# Antibody variants against prefoldin subunit alpha

The target is prefoldin subunit alpha from Methanothermobacter thermautotrophicus: MEDQQRLEEIVNQLNIYQSQVELIQQQMEAVRATISELEILEKTLSDIQGKDGSETLVPVGAGSFIKAELKDTSEVIMSVGAGVAIKKNFEDAMESIKSQKNELESTLQKMGENLRKITDIMMKLSPQAEELLKKVRGSGE

The starting binder is an antibody Fv: VH: QITLKESGPTLVKPTQTLTLTCTFSGFSISESGVDASWIRQPPGKALEWLALIGNNDRKGNNPSLKSRLTVTKDTSKNQVVLTMTNMDPVDTATYYCARSEDGSPFDYWGQGTLVTVSS VL: DIQMTQSPSSLSTSVGDRVTITCRASQGIWKYFAWYQQKPGKAPKLLIYEASKLQSGVASRFSGSGSGTDFTFTISSLQPEDVATYFCQQPLSYPPTFGQGTKLEIK

Here is the predicted structure of the unmutated complex.
Amino acid sequence: MEDQQRLEEIVNQLNIYQSQVELIQQQMEAVRATISELEILEKTLSDIQGKDGSETLVPVGAGSFIKAELKDTSEVIMSVGAGVAIKKNFEDAMESIKSQKNELESTLQKMGENLRKITDIMMKLSPQAEELLKKVRGSGE
Amino acid sequence: QITLKESGPTLVKPTQTLTLTCTFSGFSISESGVDASWIRQPPGKALEWLALIGNNDRKGNNPSLKSRLTVTKDTSKNQVVLTMTNMDPVDTATYYCARSEDGSPFDYWGQGTLVTVSS
Amino acid sequence: DIQMTQSPSSLSTSVGDRVTITCRASQGIWKYFAWYQQKPGKAPKLLIYEASKLQSGVASRFSGSGSGTDFTFTISSLQPEDVATYFCQQPLSYPPTFGQGTKLEIK
Repeated sequence: MEDQQRLEEIVNQLNIYQSQVELIQQQMEAVRATISELEILEKTLSDIQGKDGSETLVPVGAGSFIKAELKDTSEVIMSVGAGVAIKKNFEDAMESIKSQKNELESTLQKMGENLRKITDIMMKLSPQAEELLKKVRGSGE
Repeated sequence: QITLKESGPTLVKPTQTLTLTCTFSGFSISESGVDASWIRQPPGKALEWLALIGNNDRKGNNPSLKSRLTVTKDTSKNQVVLTMTNMDPVDTATYYCARSEDGSPFDYWGQGTLVTVSS
Repeated sequence: DIQMTQSPSSLSTSVGDRVTITCRASQGIWKYFAWYQQKPGKAPKLLIYEASKLQSGVASRFSGSGSGTDFTFTISSLQPEDVATYFCQQPLSYPPTFGQGTKLEIK
């Protein structure tokens, strides 16, 4: 009776922790996607540097493009959060991207540490639940 | 080569007491960590767990039927006995005995015996 | 009591198809979950225990997954001998409870 109640308490804890693990994993995936977008931006800015007048293709939807020329590759218009966009030169843009990536990498590391703490707790609880289940099902030991 | 077999009446009148016996072969009901359970299945319906008895006479009953159920064992005959009082036509079902071990679900089942309660 | 709700109630599909059956528990039961196969006139046969572990002697085309409240049973490639009713079961809380079953047929 007390073993059955303890088993159900541990099982409830394991269910709650499992839900937290799934949420943190989803949040980490979103952060990784943002880092990947910044890496693509960083490469694109490096690739177009000094290429004023070069022909490029501008997507217009449904897999269709129009031709355009790069007008001014020395500056880029960047979102800096809160719905604000600022014009930046190449050097400032690259520094801003690096700063944003570093901040996101730090956040990802902290999320990973929290995930590890939760999974460590679950690894300790799981054997206890297994032992209790055996006790209440048959052995009574 | 573990087997379980249910035996007892197949026809019972309302208000009578049903007594079913499960005979085990290939293992002893006295073994540590082994429970014997009774489970029933009304025609076309879900399985319903009734009761168990384990080693050292540890017992459990379905709370909805607790006052009607008695489970005992005879280790010398390697048998478990279910007694169910005040039978009613809604108790018509196939009655199974089944084994569980070490927290496992029911890994061995008898073939079942249909008990009809007819007014 | 923990209610076990299976979906679908019946399923008709072709040999070789992938079959998926789901079961929901009314409360979290983590991984303490089993699947049974029952052919007409026969006792249930245990296929899967602890949500995903295959019982000895059970074909590898059967599998299970899930934890908490939502569980899935899969037959990777349906065979003619798999025509049966399939039941889920929770062994965690007393009384142990079973799903109402899913009847599997071949077109």

The site comprises a helical stretch of the target from Q4 to Q18, another from M122 to V136, and the loop residues R137, G138 and S139. Binder residues carry the prefix H: or L: for the heavy or light chain, and target residues carry none. Numbering runs sequentially along each chain and follows no antibody scheme.

All rankings are computed from predicted structures, and nothing here is measured. Each step mutates the parent sequence, meaning the best-ranked design so far, and is compared with it.

## CDR-H2 and CDR-L3

Step 1 combines H:G54N in CDR-H2 with L:P91Y in CDR-L3. The starting design cannot be placed reliably on the target, so neither old residue has assignable contacts. The variant ranks far better and becomes the parent sequence. L:Y91 rests against target L133, while H:N54 only grazes R137. Covering a hydrophobic residue may help, as may the changed backbone preferences on replacing glycine and proline, but this step cannot separate the two mutations.

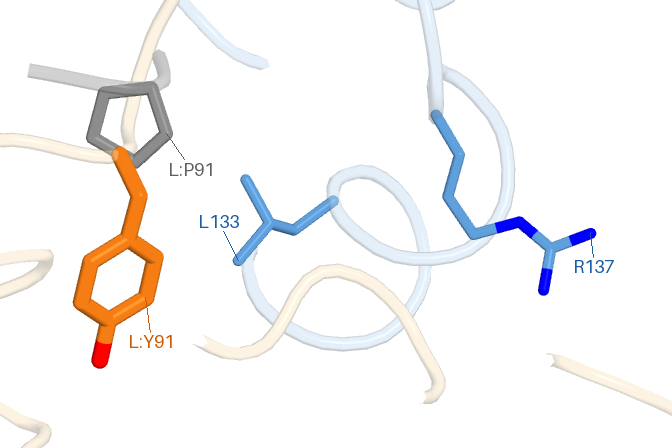
L:P91Y is shown with the old side chain in gray, the new one in orange, and target L133 and R137 in blue. Here and below, any dashes link polar atoms that lie close in one sampled model; the text follows the consensus of the predictions, so the two can differ.

Step 2 introduces L:S93K in CDR-L3, where serine has only marginal contact with target Q4. This mutation ranks better and is carried forward. The lysine reaches the fringes of Q4 and E8 without forming a salt bridge. A positive charge near the acidic E8 is a plausible benefit, although such light contacts leave the explanation uncertain.

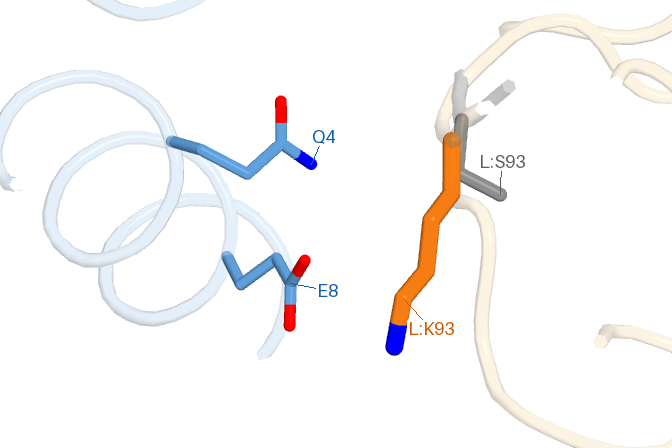
L:S93K is shown beside target Q4 and E8.

## Around target R137

Step 3 makes H:D35S in CDR-H1, replacing an aspartate that lies against target R137 and forms a salt bridge with it. The result ranks slightly worse, so the aspartate stays. Serine hydrogen-bonds to the R137 backbone, and the binder shifts, gaining hydrogen bonds to S139, G140 and E141 but losing the one from H:N55 to R137. The new bonds may partly offset the missing charge pair.

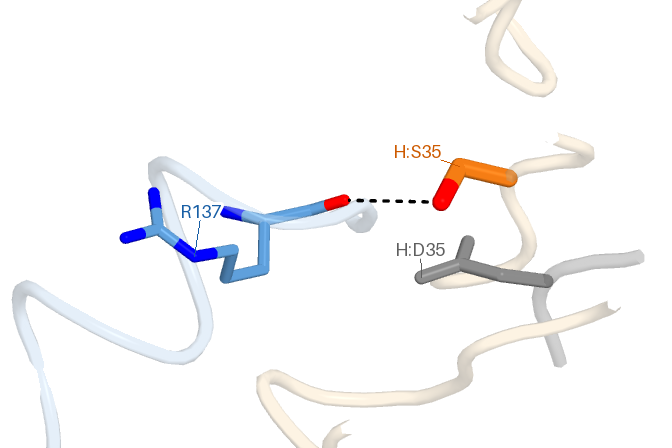
H:D35S is shown with target R137.

In step 4, L:Y91N removes the CDR-L3 ring that rests on target L133. The variant ranks slightly worse and is set aside. Asparagine hydrogen-bonds to R137 through both backbone and side chain, while H:D35 loses its salt bridge and H:N55 its hydrogen bond to that arginine. The exchange of hydrophobic packing for rearranged polar contacts appears mildly unfavorable, and the small cost suggests that tyrosine is helpful but not essential.

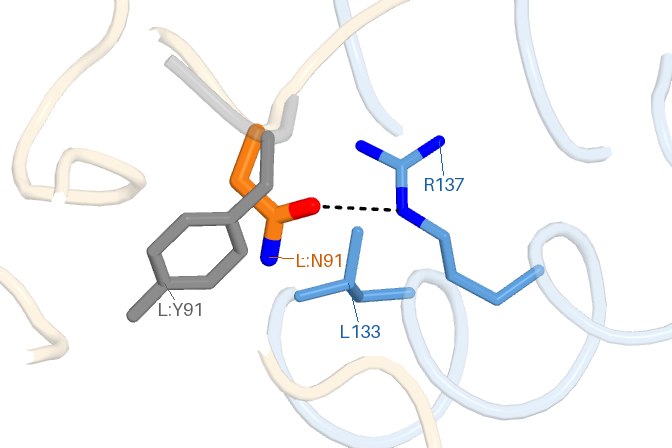
L:Y91N appears with target L133 and R137.

Step 5 tests H:N54D, at a CDR-H2 position where asparagine only brushes target R137. It ranks about the same, and the parent sequence is retained. The aspartate contacts R137 and forms a salt bridge with it, and H:D102 gains one too. However, the positive H:R58 now sits close to R137 and the H:N55 hydrogen bond disappears, so gains and losses may cancel.

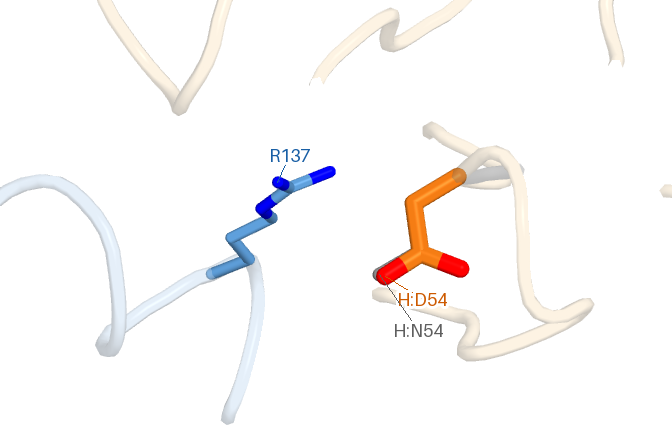
H:N54D is drawn next to target R137.

Step 6 lengthens the same lightly engaged asparagine by one methylene group with H:N54Q. The ranking is essentially unchanged, and H:N54 remains. Glutamine lies against target R137, hydrogen-bonds to it, and also bonds to the backbone of V136 and R137. These added contacts bring no evident benefit, perhaps because they replace similar bonds to water.

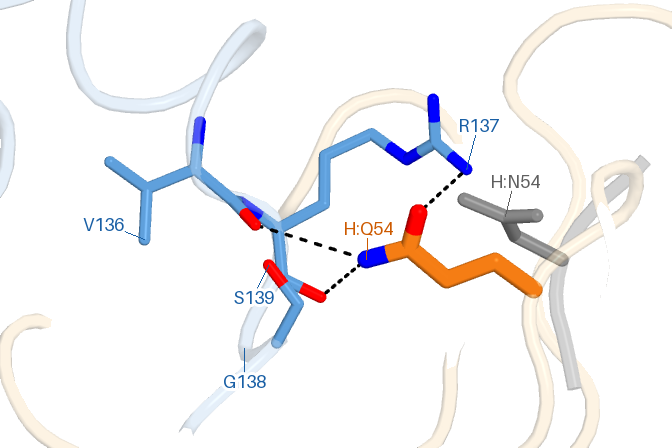
H:N54Q is shown with target V136, R137, G138 and S139.

Step 7 pairs H:D35S with H:R58K in CDR-H2. In the parent sequence, the aspartate forms its salt bridge with target R137, and H:R58 skims K135, R137, G138 and S139. The pair ranks worse and is dropped. H:S35 keeps only faint contact with R137, H:K58 settles against S139, and H:N55 loses its hydrogen bond. Because H:D35S alone ranks only slightly worse, the lysine probably adds to the cost in this combination.

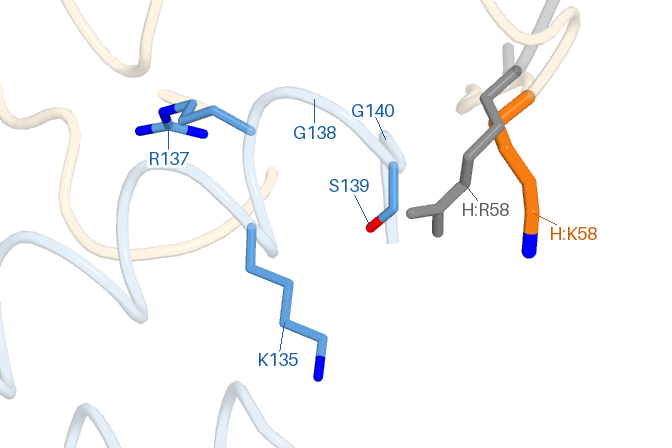
H:R58K is shown with target K135 and R137 through G140.

Step 8, H:D35W, puts a large aromatic side chain in place of the aspartate paired with target R137. This variant ranks worse and is not kept. Tryptophan lies against R137, G138 and G140 and hydrogen-bonds to the backbone of the first two. The binder shifts, separating H:L52 from G138 and H:D102 from K134. Broader contact with the target's tail apparently does not make up for the lost charge pair and displaced neighbors.

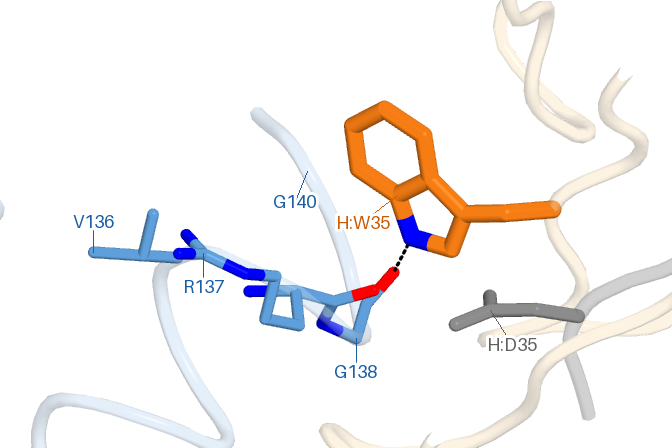
H:D35W appears with target V136, R137, G138 and G140.

## The N-terminal helix and the C-terminal loop

Step 9 makes L:G28L in CDR-L1, where glycine is just within reach of target V11 and N15. The variant ranks about level with the parent sequence, which stays in place. Leucine contacts N12 and N15, while L:W30 exchanges its backbone hydrogen bond to N15 for a packing contact. The extra surface may be worth little because it sets a hydrophobic side chain against polar residues.

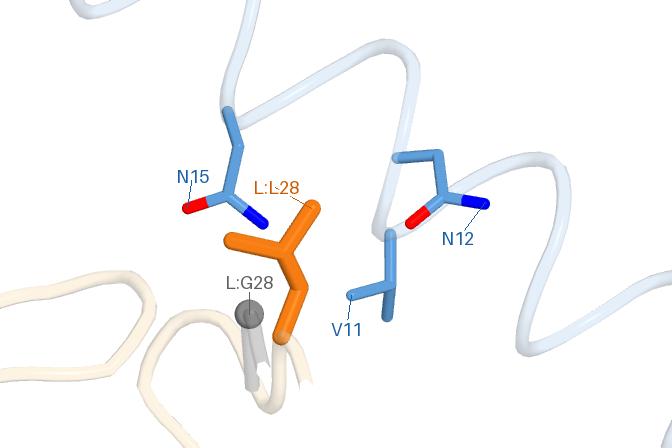
L:G28L is drawn with target V11, N12 and N15.

Step 10 applies H:N54Y to the asparagine at the edge of target R137. It ranks worse, leaving the parent sequence unchanged. Tyrosine covers R137 and G138 and hydrogen-bonds to the backbone of V136 and R137, but R137 loses its salt bridge with H:D35 and its hydrogen bond with H:N55. Since aspartate and glutamine are tolerated here and preserve that salt bridge, the bulky ring probably disturbs how the arginine is held.

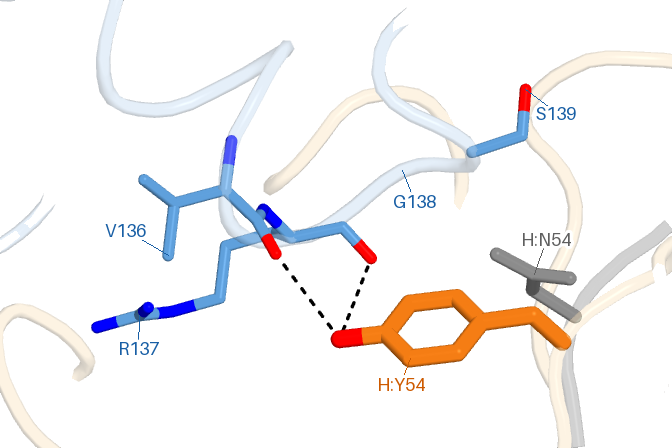
H:N54Y is shown beside target V136, R137, G138 and S139.

Step 11 exchanges one positive side chain for another with L:K93R, where lysine makes only glancing contact with target Q4 and E8. The mutation ranks slightly better and enters the parent sequence. Arginine forms a salt bridge with E8. Its longer reach and broad guanidinium group likely turn a loose attraction into a direct pairing, consistent with the progression from serine through lysine to arginine.

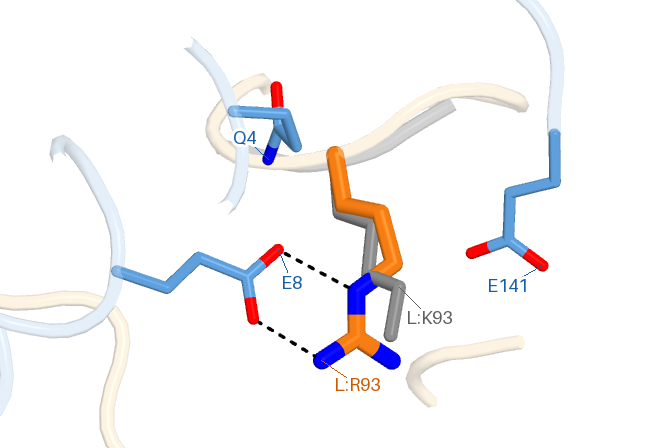
L:K93R appears with target Q4, E8 and E141.

## The helical surface and adjoining contacts

Step 12 combines H:G60Y in CDR-H2 with L:L92I in CDR-L3. The glycine hardly meets target G138, whereas the leucine sits against L7, E8 and V11 and hydrogen-bonds to Q4 through its backbone. Together the mutations rank far worse, and neither is kept. In the shifted complex, H:Y60 bonds to the V136 backbone, and H:D35 loses its packing and salt bridge with R137. L:I92 retains Q4 and L7 but trades E8 and V11 for L133. Either the added bulk or the altered branching could be responsible.

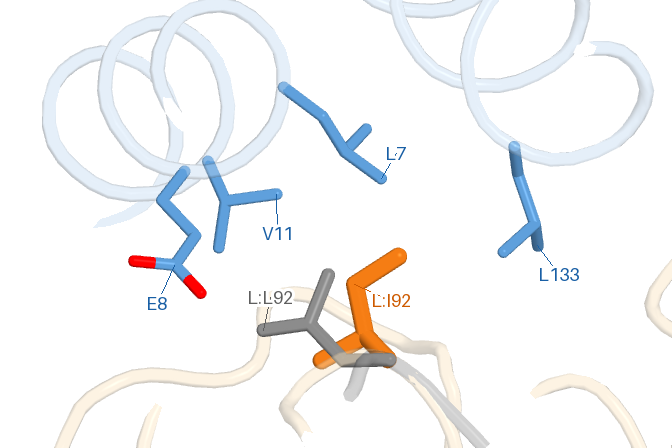
L:L92I is shown with target L7, E8, V11 and L133.

Step 13 changes that leucine alone with L:L92T, at its contact with target Q4, L7, E8 and V11. The variant ranks far worse and is discarded. Threonine keeps only the packing with V11, without the backbone hydrogen bond to Q4, and L:Y32 loses its own packing with V11. A short, partly polar side chain seems unable to fill this patch as leucine does.

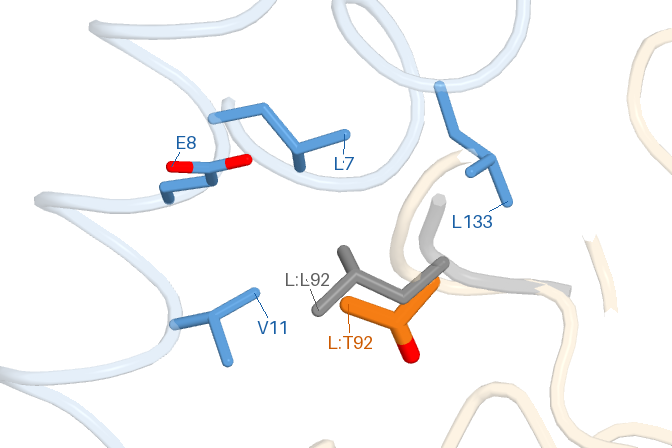
L:L92T is drawn beside target L7, E8, V11 and L133.

Step 14 introduces L:W30Y in CDR-L1. The tryptophan spans target V11, L14, Q18 and M122, and its backbone hydrogen-bonds to N15. With tyrosine the design ranks worse, so tryptophan stays. The smaller ring preserves the contacts with L14 and M122, and the backbone bond survives, but packing with V11 and Q18 is lost. A new hydrogen bond from L:Y32 to E130 apparently does not compensate for the reduced coverage.

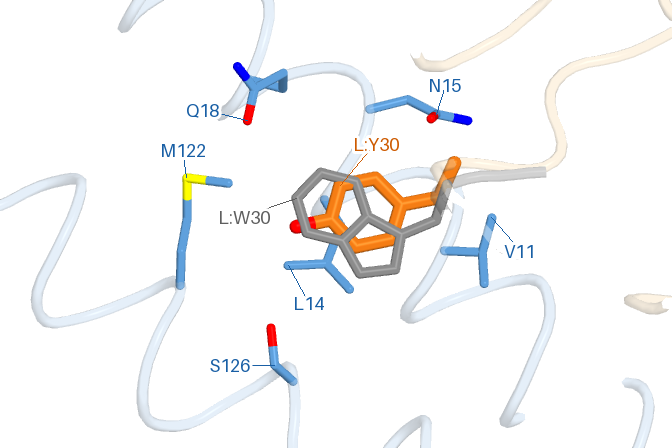
L:W30Y is shown with target V11, L14, N15, Q18, M122 and S126.

Step 15, L:L92Y, places an aromatic ring where leucine meets target L7, E8 and V11 and bonds to Q4. It ranks far worse and is not carried forward. The binder no longer has a dependable placement, so no new contacts can be interpreted. Taken with the threonine variant, this suggests a space suited to leucine's size and shape, which tyrosine may overfill.

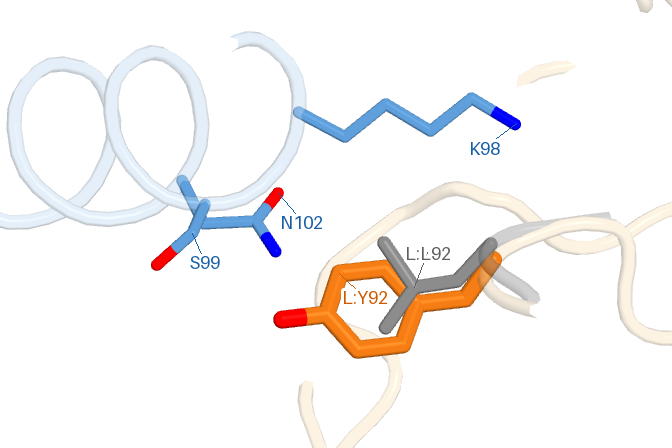
L:L92Y is shown with the parent binder overlaid on the new pose, beside target K98, S99 and N102.

Step 16 combines H:D35Y with L:R93H, replacing the residues that form salt bridges with target R137 and E8, respectively. The double mutant ranks far worse, and the parent sequence stands. Its position on the target is too uncertain to assign contacts. Tyrosine is uncharged and histidine mostly so at neutral pH, making the loss of both charge pairs a plausible cause, although each mutation's share is unknown.

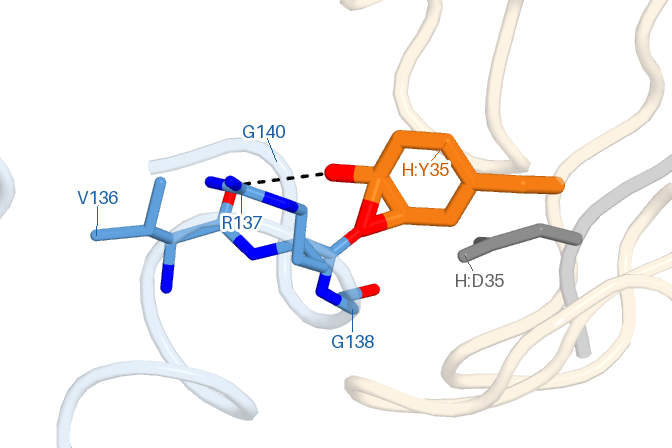
H:D35Y appears with target V136, R137, G138 and G140.

## The interface as a whole

The best-ranked design is the one from step 11, which carries H:G54N, L:P91Y and L:S93R relative to the start: VH: QITLKESGPTLVKPTQTLTLTCTFSGFSISESGVDASWIRQPPGKALEWLALINNNDRKGNNPSLKSRLTVTKDTSKNQVVLTMTNMDPVDTATYYCARSEDGSPFDYWGQGTLVTVSS VL: DIQMTQSPSSLSTSVGDRVTITCRASQGIWKYFAWYQQKPGKAPKLLIYEASKLQSGVASRFSGSGSGTDFTFTISSLQPEDVATYFCQQYLRYPPTFGQGTKLEIK

It ranks far better than the starting design, and its interface is predicted with moderate confidence.

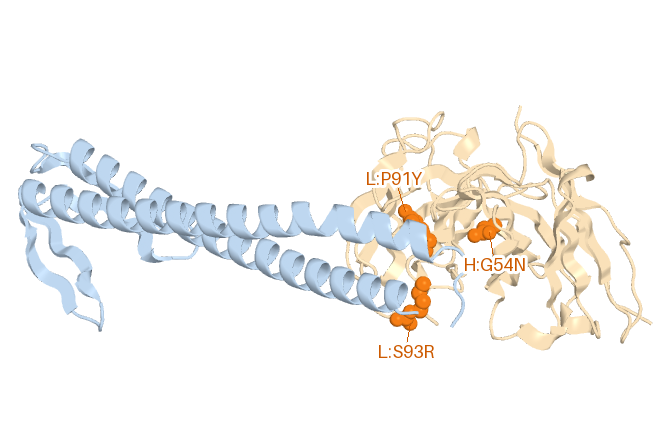
The whole complex is shown with the target in pale blue, the binder in pale orange, and the side chains that differ from the start as orange spheres.

On the target's helices, the predictions favor closely fitted hydrophobic side chains from the light chain. Leucine is strongly preferred at L:92, against L7, E8 and V11. Tryptophan is preferred to tyrosine at L:30, where it spans both helical stretches. Tyrosine at L:91 contacts L133 and holds a slight advantage over asparagine. L:Y32 also covers V11, A129 and L133, although no mutation tests it.

The predictions also favor two complementary charges: aspartate at H:35 for target R137, and a positive residue, preferably arginine, at L:93 for target E8. The untested H:L52, H:N55 and L:Y94 add contacts around R137 and G138. At H:54, asparagine, aspartate and glutamine serve about equally well.

The changes to avoid, by these predictions, are threonine or tyrosine at L:92, a smaller ring at L:30, loss of the acid at H:35, and bulky aromatics at H:35 or H:54. Extra contacts with the target's C-terminal tail do not by themselves improve the ranking. The favored designs preserve the light chain's fit on the helices together with both charge pairs.